Substitutions in a nanobody against a helix-turn-helix transcriptional regulator

The target was a helix-turn-helix transcriptional regulator from Bacteroidota, or possibly one domain of it: MQQENSEELSEREREVLQKIALGKTNKEVANELFISTHTVISHRKNITRKLGIKTVSGLTVYAILNQIISMEDIS

The starting nanobody, numbered sequentially along its chain, was: QVQLVESGGGLVQPGGSLRLSCAASRSPLSLYGVGWYRQAPGKERESVASHISDGLITYADSVKGRFTISRDNAKNTVYLQMNSLKPEDTAVYYCTTVRYETVSESWGQGTQVTVSS

Backbone model:
């Protein structure tokens, strides 16, 4: 049986994931969310751990399939 | 380019079940994250379920506990088991894939699911 309760991202983590999936650098994410790059890196580690996805391409695939971003947002 | 063909839709009474299949060809599904979207008339498309090859499965809150996504890479097929169907599940259901290497999206033509008494 599938376990789904470890998949829940915090609101801030969802915001970080959205920007990563759009191709933003850590500096760009930090600037747009008004946080430090260290904090962005910490959020990325938490996202990776919660989702079990270690690659940026995998995170982008996740974001598309879960409607966090759309293909129109990627050029 | 992967080709996707959905089947298994139809008319069912509330509380009923349907099993959707999505047959993929021209490329092995192991190279893709897969999922199901749905779109009701006059509404935006919404993600229903996803299955990522690292074993991560996700569901929209509205279908959790009722729908089950699975994939069989040997048969190159994705499934959506839909139980306890409700009128609000009425929609065209689309199989979708996103290739990991290129982040390229593919869609089937969709299969209609109608839940009505």
């Amino acid at each position: 049986m599938q376990q789904e309760n470890s998949e829940e991202l915090s609101e801030r983590e969802r915001e970080v994931l959205q920007k990563i999936a759009l191709g933003k650098t850590n500096k760009e994410v930090a600037n747009e969310l008004f946080i430090s790059t260290h904090t962005v890196i910490s959020h990325r580690k938490n996202i990776t751990r919660k989702l079990g996805i270690k690659t940026v391409s995998g995170l982008t695939v996740y974001a598309i399939l879960n409607q966090i971003i759309s293909m129109e947002d990627i050029s | 380019q992967v080709q996707l063909v959905e089947s298994g839709g139809g008319l069912v009474q509330p509380g009923g079940s349907l099993r959707l299949s999505c047959a993929a060809s021209r490329s092995p599904l192991s190279l893709y994250g897969v999922g199901w979207y749905r779109q009701a008339p006059g509404k935006e498309r919404e993600s229903v379920a996803s299955h990522i090859s690292d074993g991560l499965i996700t569901y929209a809150d509205s279908v959790k506990g009722r729908f089950t996504i699975s994939r069989d890479n040997a048969k190159n097929t994705v499934y959506l088991q839909m139980n306890s169907l409700k009128p609000e599940d009425t929609a065209v259901y689309y199989c979708t894939t996103v290739r990991y290497e290129t982040v390229s999206e593919s869609w089937g033509q969709g299969t209609q699911v109608t839940v009505s008494s």

All structures and changes in binding described here were predicted, and none was measured.

The first mutant carried G55->D, at a CDR2 glycine with no steady target contact. Predicted affinity rose, and the mutant became the baseline. The aspartate lay near the like charge of target E4, and binder V103 gained contact with target S57. These contacts did not readily explain the improvement.

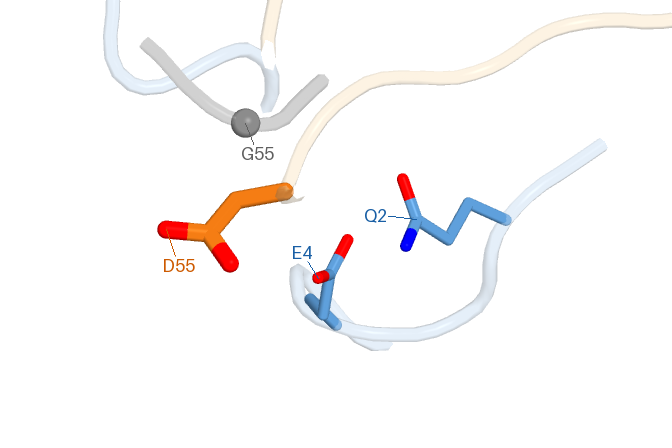
G55->D near target Q2 and E4, with the old side chain gray, the new one orange and target residues blue. Throughout, dashed lines are the polar contacts of just the one model drawn; only those that persist from model to model count as bonds in the text.

T96->I and Y100->M came together in CDR3, where T96 had grazed target L65 and Y100 had rested on target V61. The mutant was predicted to grip more tightly, and both substitutions were kept. I96 packed against L65, while M100 retained V61 and made a backbone hydrogen bond to target S57. Binder I52, V103 and W107 also gained contacts with target L65, V61 and M71, respectively. Better nonpolar packing was a likely cause, though neither substitution was tested alone.

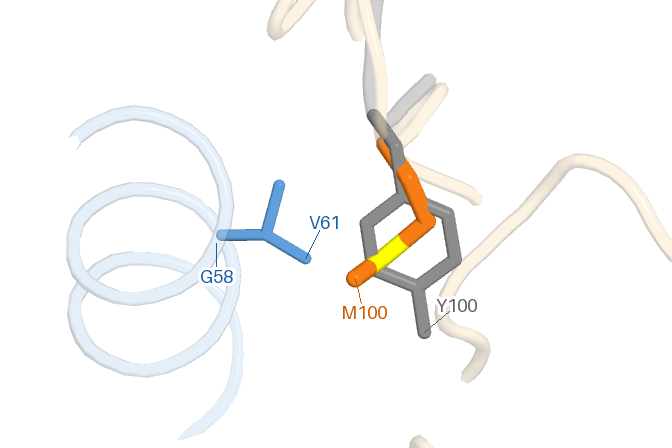
Y100->M beside target G58 and V61.

The next mutant combined L56->F and Y59->D. L56 had touched target Q3, L51, I53 and Y62, and Y59 had met target Q2 and E4. Computed binding strength shrank greatly. F56 touched only target L51 and G52, and D59 made no lasting contact. The rigid ring may have fitted the leucine's site poorly.

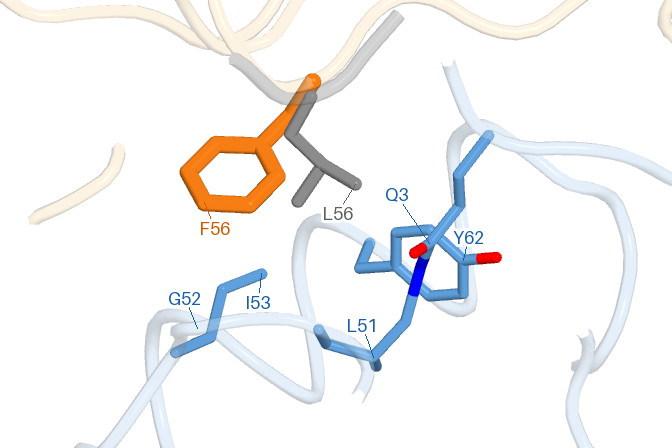
L56->F among target Q3, L51, G52, I53 and Y62.

G35->N, T58->Q, I96->Y and V103->G followed. G35 had brushed target L65, on which I96 rested; T58 had hydrogen-bonded to target N66, and V103 had touched target S57, T60 and V61. Predicted affinity fell sharply. No reliable bound structure emerged, and the loss could not be traced to any one substitution.

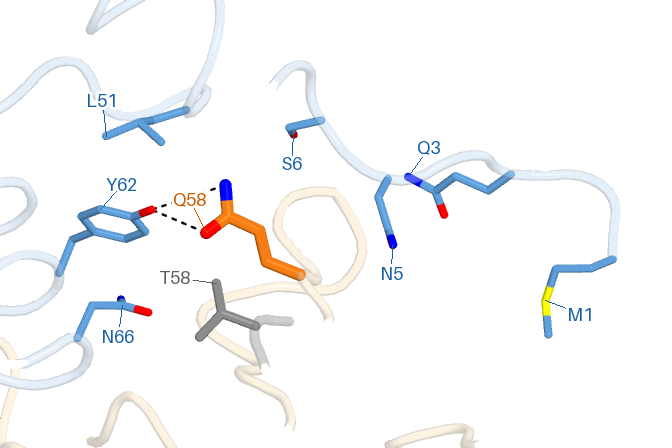
T58->Q with nearby target residues including Q3, Y62 and N66.

T58->V and Y59->L replaced a threonine touching target Q2, Q3, Y62 and N66 and a tyrosine touching target Q2 and E4. The modelled grip was looser than the baseline's. V58 met target M1 and N66 but lacked the hydroxyl for a hydrogen bond, and L59 touched Q2 without the former backbone bond. Binder W107 also left target M71. Any of these losses might have contributed.

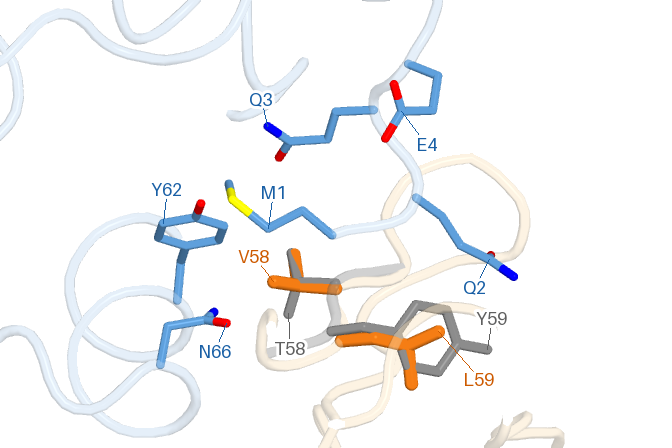
T58->V and Y59->L beside target M1 to E4, Y62 and N66.

E105->D shortened a CDR3 side chain that lay against target M71. Predicted binding strength held about level, and the baseline was retained. D105 scarcely reached M71, and binder D54 lost its backbone hydrogen bond to target N5, suggesting that neither contact mattered much.

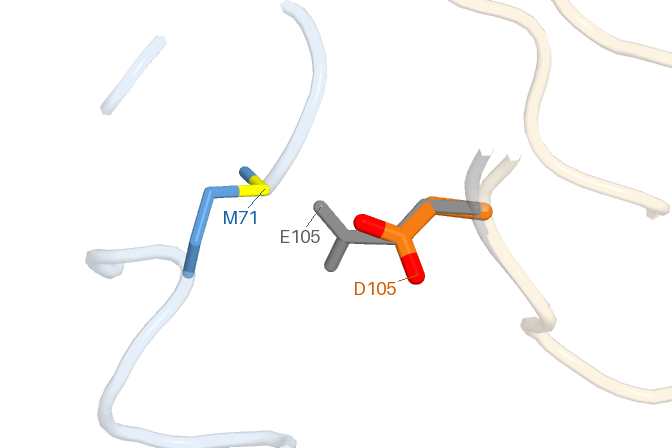
E105->D beside target M71.

L56->T and Y59->R altered the leucine lying on target Q3, L51, I53 and Y62 and the tyrosine beside target Q2 and E4. Predicted affinity stayed about the same, and the pair was not adopted. T56 kept I53 and Y62 and hydrogen-bonded to the backbone of L51, so a small branched residue apparently could serve here. R59 found no steady partner, and several other contacts with the target's N-terminal segment disappeared, suggesting that they were dispensable or offset by new bonds.

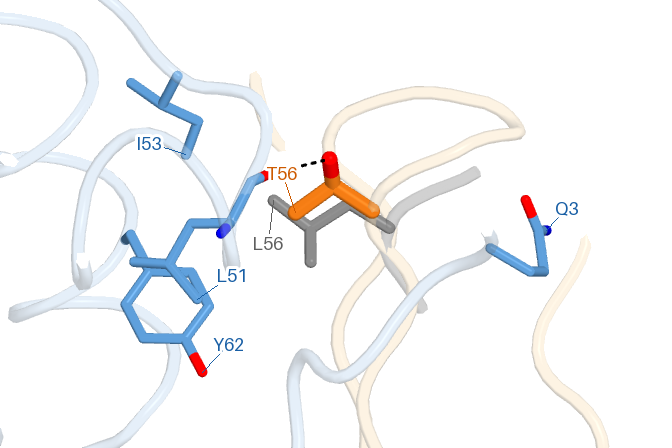
L56->T among target Q3, L51, I53 and Y62.

I52->S, D54->S, V98->P and M100->D were made together. I52, V98 and M100 had between them covered target V61, Y62, I64 and L65, while D54 had bonded to target N5. The binder was predicted to hold far more loosely and could not be placed with confidence. Putting polar groups against a nonpolar helix face, and a proline into CDR3, plausibly disrupted the core of the interface.

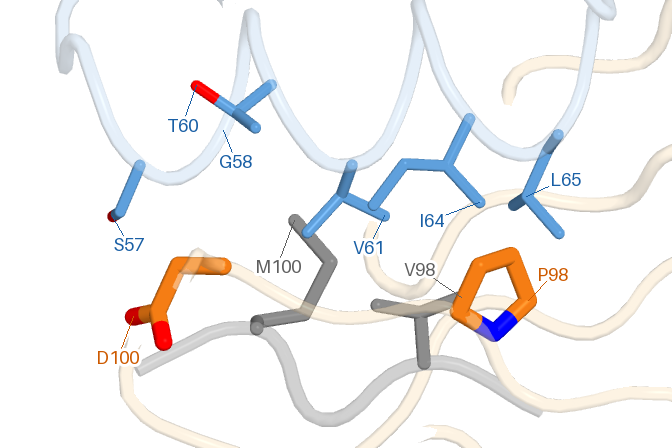
V98->P and M100->D overlaid on the baseline pose, near target S57, V61, I64 and L65.

V98->S changed only the valine that touched target V61, I64 and L65. Computed binding weakened. Serine kept V61 alone, and some CDR2 contacts with the target's N-terminal segment were lost. A small polar side chain probably could not cover this hydrophobic patch as valine's two methyl groups had.

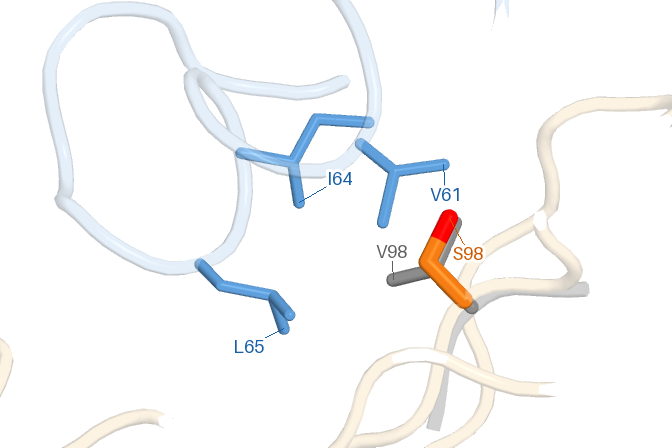
V98->S against target V61, I64 and L65.

D55->G and I96->T restored two starting residues, alongside M100->I and V103->R. D55 had grazed target N5, I96 had touched target L65, and M100 and V103 had both met target S57 and V61. Predicted affinity dropped steeply, and the binder shifted on the target. T96 barely reached L65, I100 lay on target T60, V61 and M71, and R103 hydrogen-bonded to the backbone of target I74. Undoing the earlier favorable changes probably contributed.

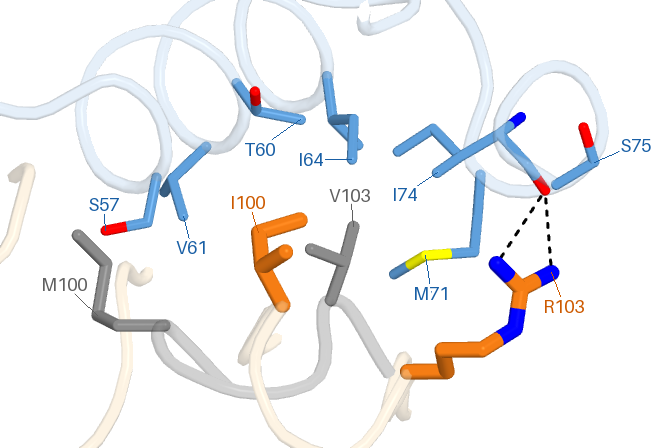
M100->I and V103->R near target T60, V61, M71 and I74, with the baseline overlaid on the mutant's pose.

Another mutant joined S50->I, I57->G, I96->A and M100->Y. S50 had hydrogen-bonded to target N66, I57 had paired with the backbone of target E4, and I96 and M100 had rested on target L65 and V61. The expected grip was much looser than the baseline's, with no dependable model of the complex. Removing the serine hydroxyl and trimming I96 were possible causes.

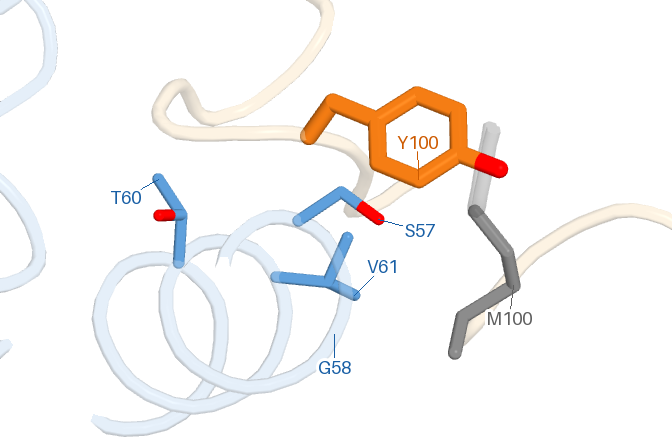
M100->Y overlaid on the baseline pose, near target S57, G58, T60 and V61.

D55->L and I96->Y replaced residues that had, respectively, brushed target N5 and packed against target L65. Predicted binding strength declined. Y96 reached both I64 and L65 of the target, but binder V98 lost I64, and binder R45 and S50 lost their hydrogen bonds to target Q67 and N66. The ring may have gained its contact at the expense of the surrounding fit.

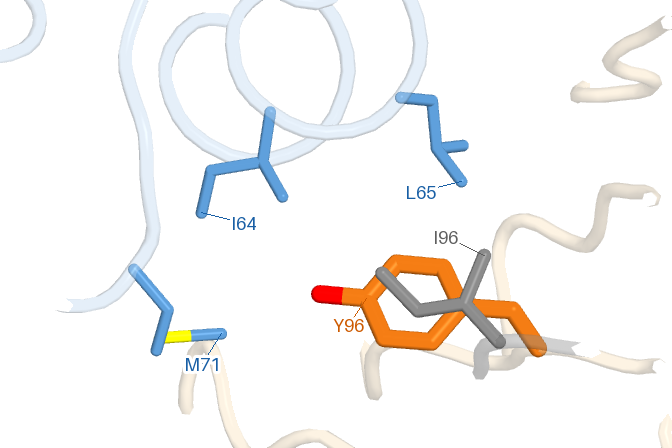
I96->Y beside target I64, L65 and M71.

S50->Y, D54->E, Y59->S and V98->F came next. S50 had met target L65 and N66, V98 had covered target V61, I64 and L65, and D54 and Y59 had touched the target's N-terminal segment. Predicted affinity went down greatly, and the binding geometry was uncertain. Aromatic rings at 50 and 98 may have been too large for the space against the helix.

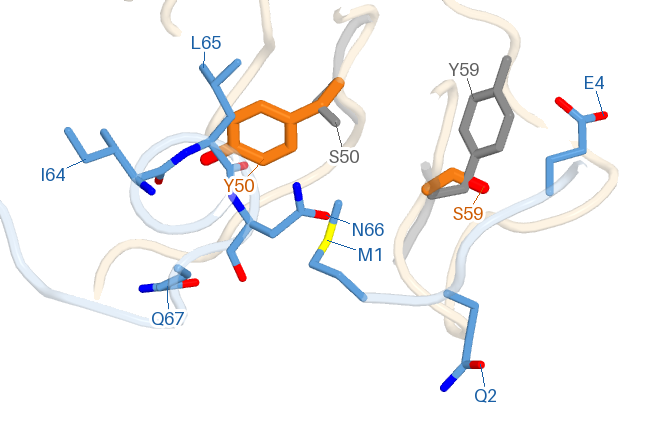
S50->Y and Y59->S overlaid on the baseline pose, near target Q2, E4, L65 and N66.

L56->P and V103->I changed the leucine that met target Q3, L51, I53 and Y62 and the valine that met target S57, T60 and V61. The modelled grip loosened greatly. P56 only skimmed target Q3, N5 and L51, and I103 kept T60 alone. Binder D61 also came near the like charge of target E8. Proline probably left the leucine's site unfilled and may have bent CDR2, although its effect was not isolated.

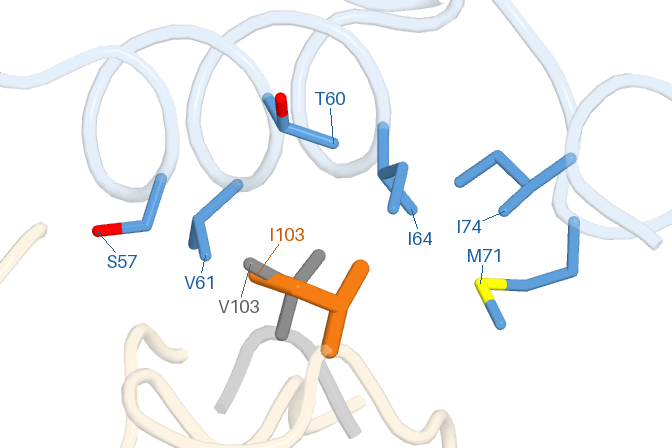
V103->I near target S57, T60, V61, I64, M71 and I74.

I57->T changed a CDR2 residue whose backbone hydrogen-bonded to that of target E4. Computed binding strength was essentially unchanged, and the baseline stood. T57 had no stable contact, and binder W107 parted from target M71, so neither interaction appeared essential.

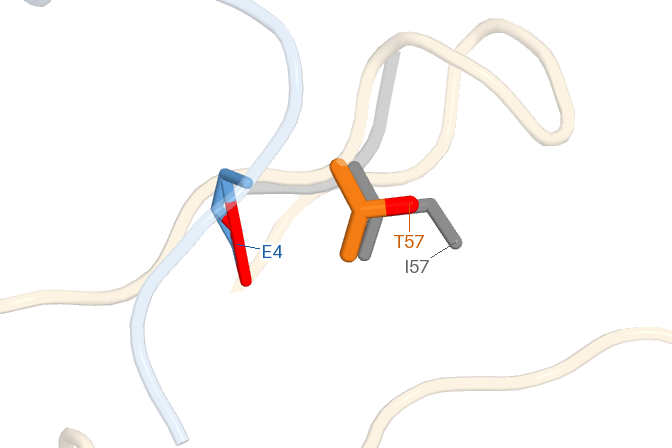
I57->T beside target E4.

I96->F put an aromatic ring in place of the isoleucine resting on target L65. Predicted affinity fell. F96 touched both I64 and L65 of the target, but binder S47, D54 and L56 lost their contacts with target M1, N5 and Q3. As with tyrosine at this position, the extra bulk may have disturbed the seating of the binder even while adding a local contact.

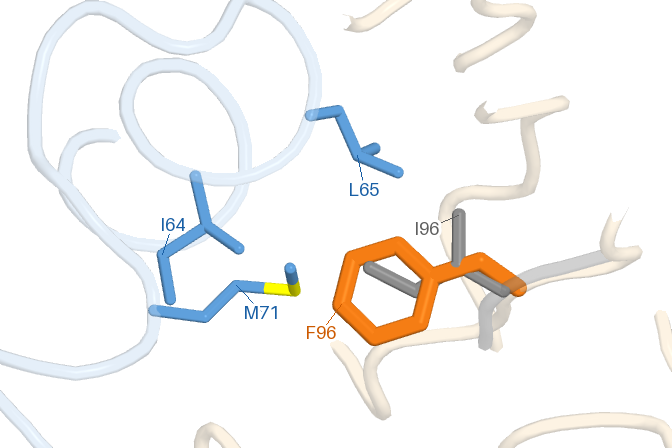
I96->F beside target I64, L65 and M71.

P28->D, T58->A, V103->G and E105->D were combined. P28 had made no steady contact, T58 had touched target Q2, Q3, Y62 and N66, V103 had met target S57, T60 and V61, and E105 had lain against target M71. The mutant was predicted to grip more tightly and became the baseline, with all four substitutions. D28 still had no partner, A58 touched target M1 and Q3, G103 only grazed the helix, and D105 reached target I74. Elsewhere, binder R45 and I52 gained target M71 and V61, binder E101 formed a backbone hydrogen bond to target S57, and binder L56 left target Q3. Smaller side chains may have let the binder settle closer, but no single substitution could be credited. E105->D had been neutral alone, and V103->G had appeared earlier in a much poorer combination.

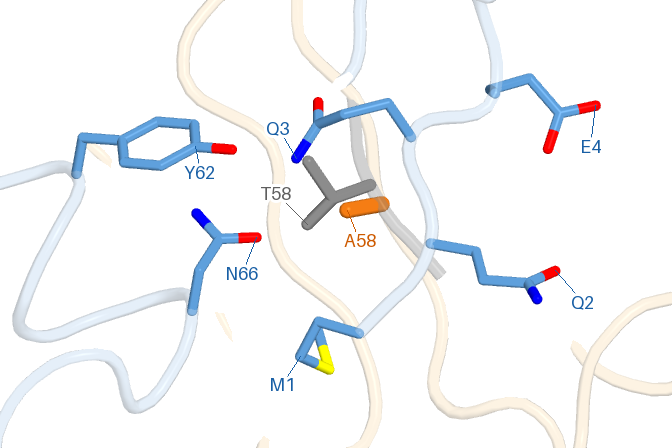
T58->A beside target M1 to E4, Y62 and N66.

L56->F was then made alone, at a leucine now touching target L51, I53 and Y62. Predicted binding strength shrank sharply. F56 kept L51 and Y62 but lost I53, while binder Y37 and R45 left target M71 and binder D61 lost a hydrogen bond to target Q2. Here the phenylalanine itself was responsible. Since the threonine mutant had kept I53 and held level, shape seemed to matter more at this site than hydrophobicity alone.

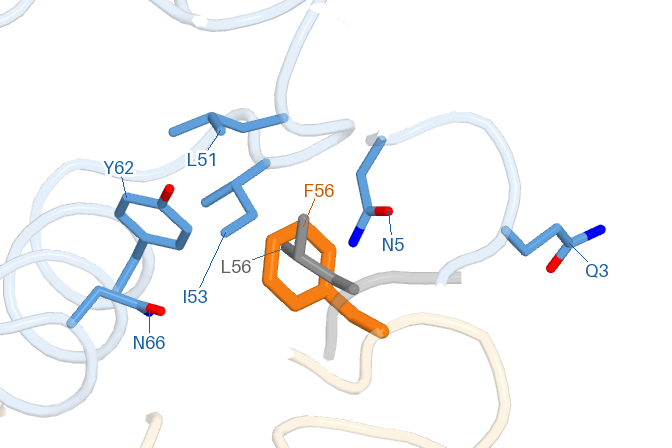
L56->F with nearby target residues including L51, I53 and Y62.

A58->Q and M100->Y replaced the alanine beside target M1 and Q3 and the methionine that met target S57 and V61. Predicted affinity dropped far below the baseline's. Q58 lay against target Y62 and hydrogen-bonded to it, while Y100 kept the backbone bond to S57 but no longer covered V61. Binder I52 also lost V61, and binder R45 and S47 left target M71 and M1. The new hydrogen bond apparently did not repay the lost nonpolar packing.

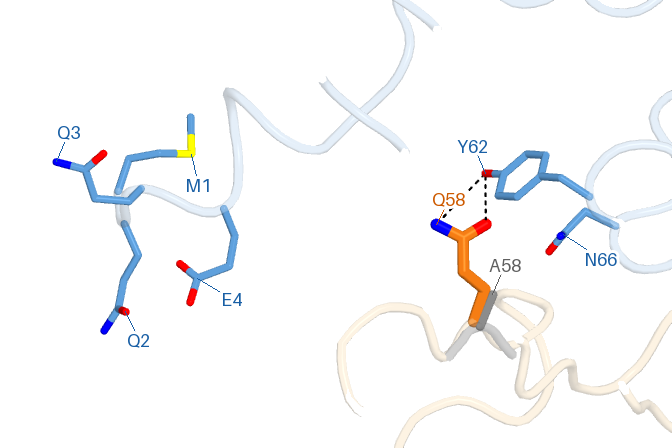
A58->Q beside target M1 to E4, Y62 and N66.

The best design overall carried P28->D, G55->D, T58->A, T96->I, Y100->M, V103->G and E105->D. It was predicted to bind far better than the starting nanobody, and its interface was modelled with confidence. Its sequence was: QVQLVESGGGLVQPGGSLRLSCAASRSDLSLYGVGWYRQAPGKERESVASHISDDLIAYADSVKGRFTISRDNAKNTVYLQMNSLKPEDTAVYYCITVRMETGSDSWGQGTQVTVSS

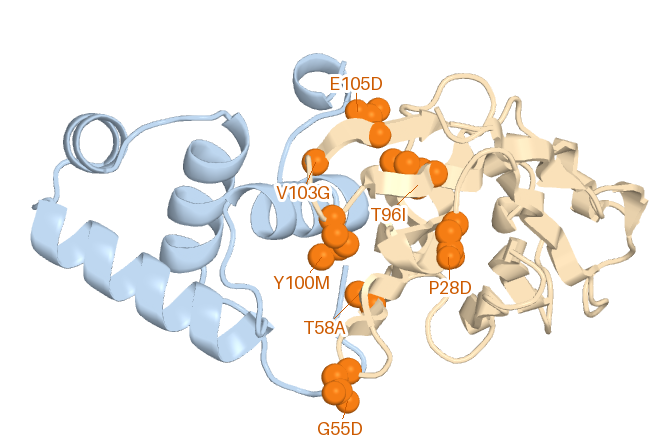
The final complex, with the target pale blue, the binder pale orange and the side chains that differ from the start as orange spheres.

The predictions favored a binder that covered the nonpolar helix face of target V61, Y62, I64 and L65 with medium-sized, nonaromatic side chains, supplied here by I52, I96, V98 and M100. Beside them, binder L56 fitted against target L51, I53 and Y62. Binder Y37, R45, S47 and S50 added hydrogen bonds to target I64 through Q67, although only S50 among these was varied, and never alone. Small residues at binder positions 58 and 103 suited the best combination, and aspartate was preferred to glycine at 55 for no evident structural reason. Several contacts with the target's N-terminal segment could be lost at little predicted cost.

The predictions chiefly disfavored added bulk and lost nonpolar cover. Phenylalanine at binder position 56 or 96 and serine at 98 each weakened predicted binding on their own. Proline at 56 or 98, larger residues at 50, glutamine at 58 and a change to tyrosine at 96 or 100 appeared only in poorer combinations, making them suspect on less direct evidence. Against this target, the models preferred compact aliphatic side chains that matched the helix surface to larger rings that merely reached more of it.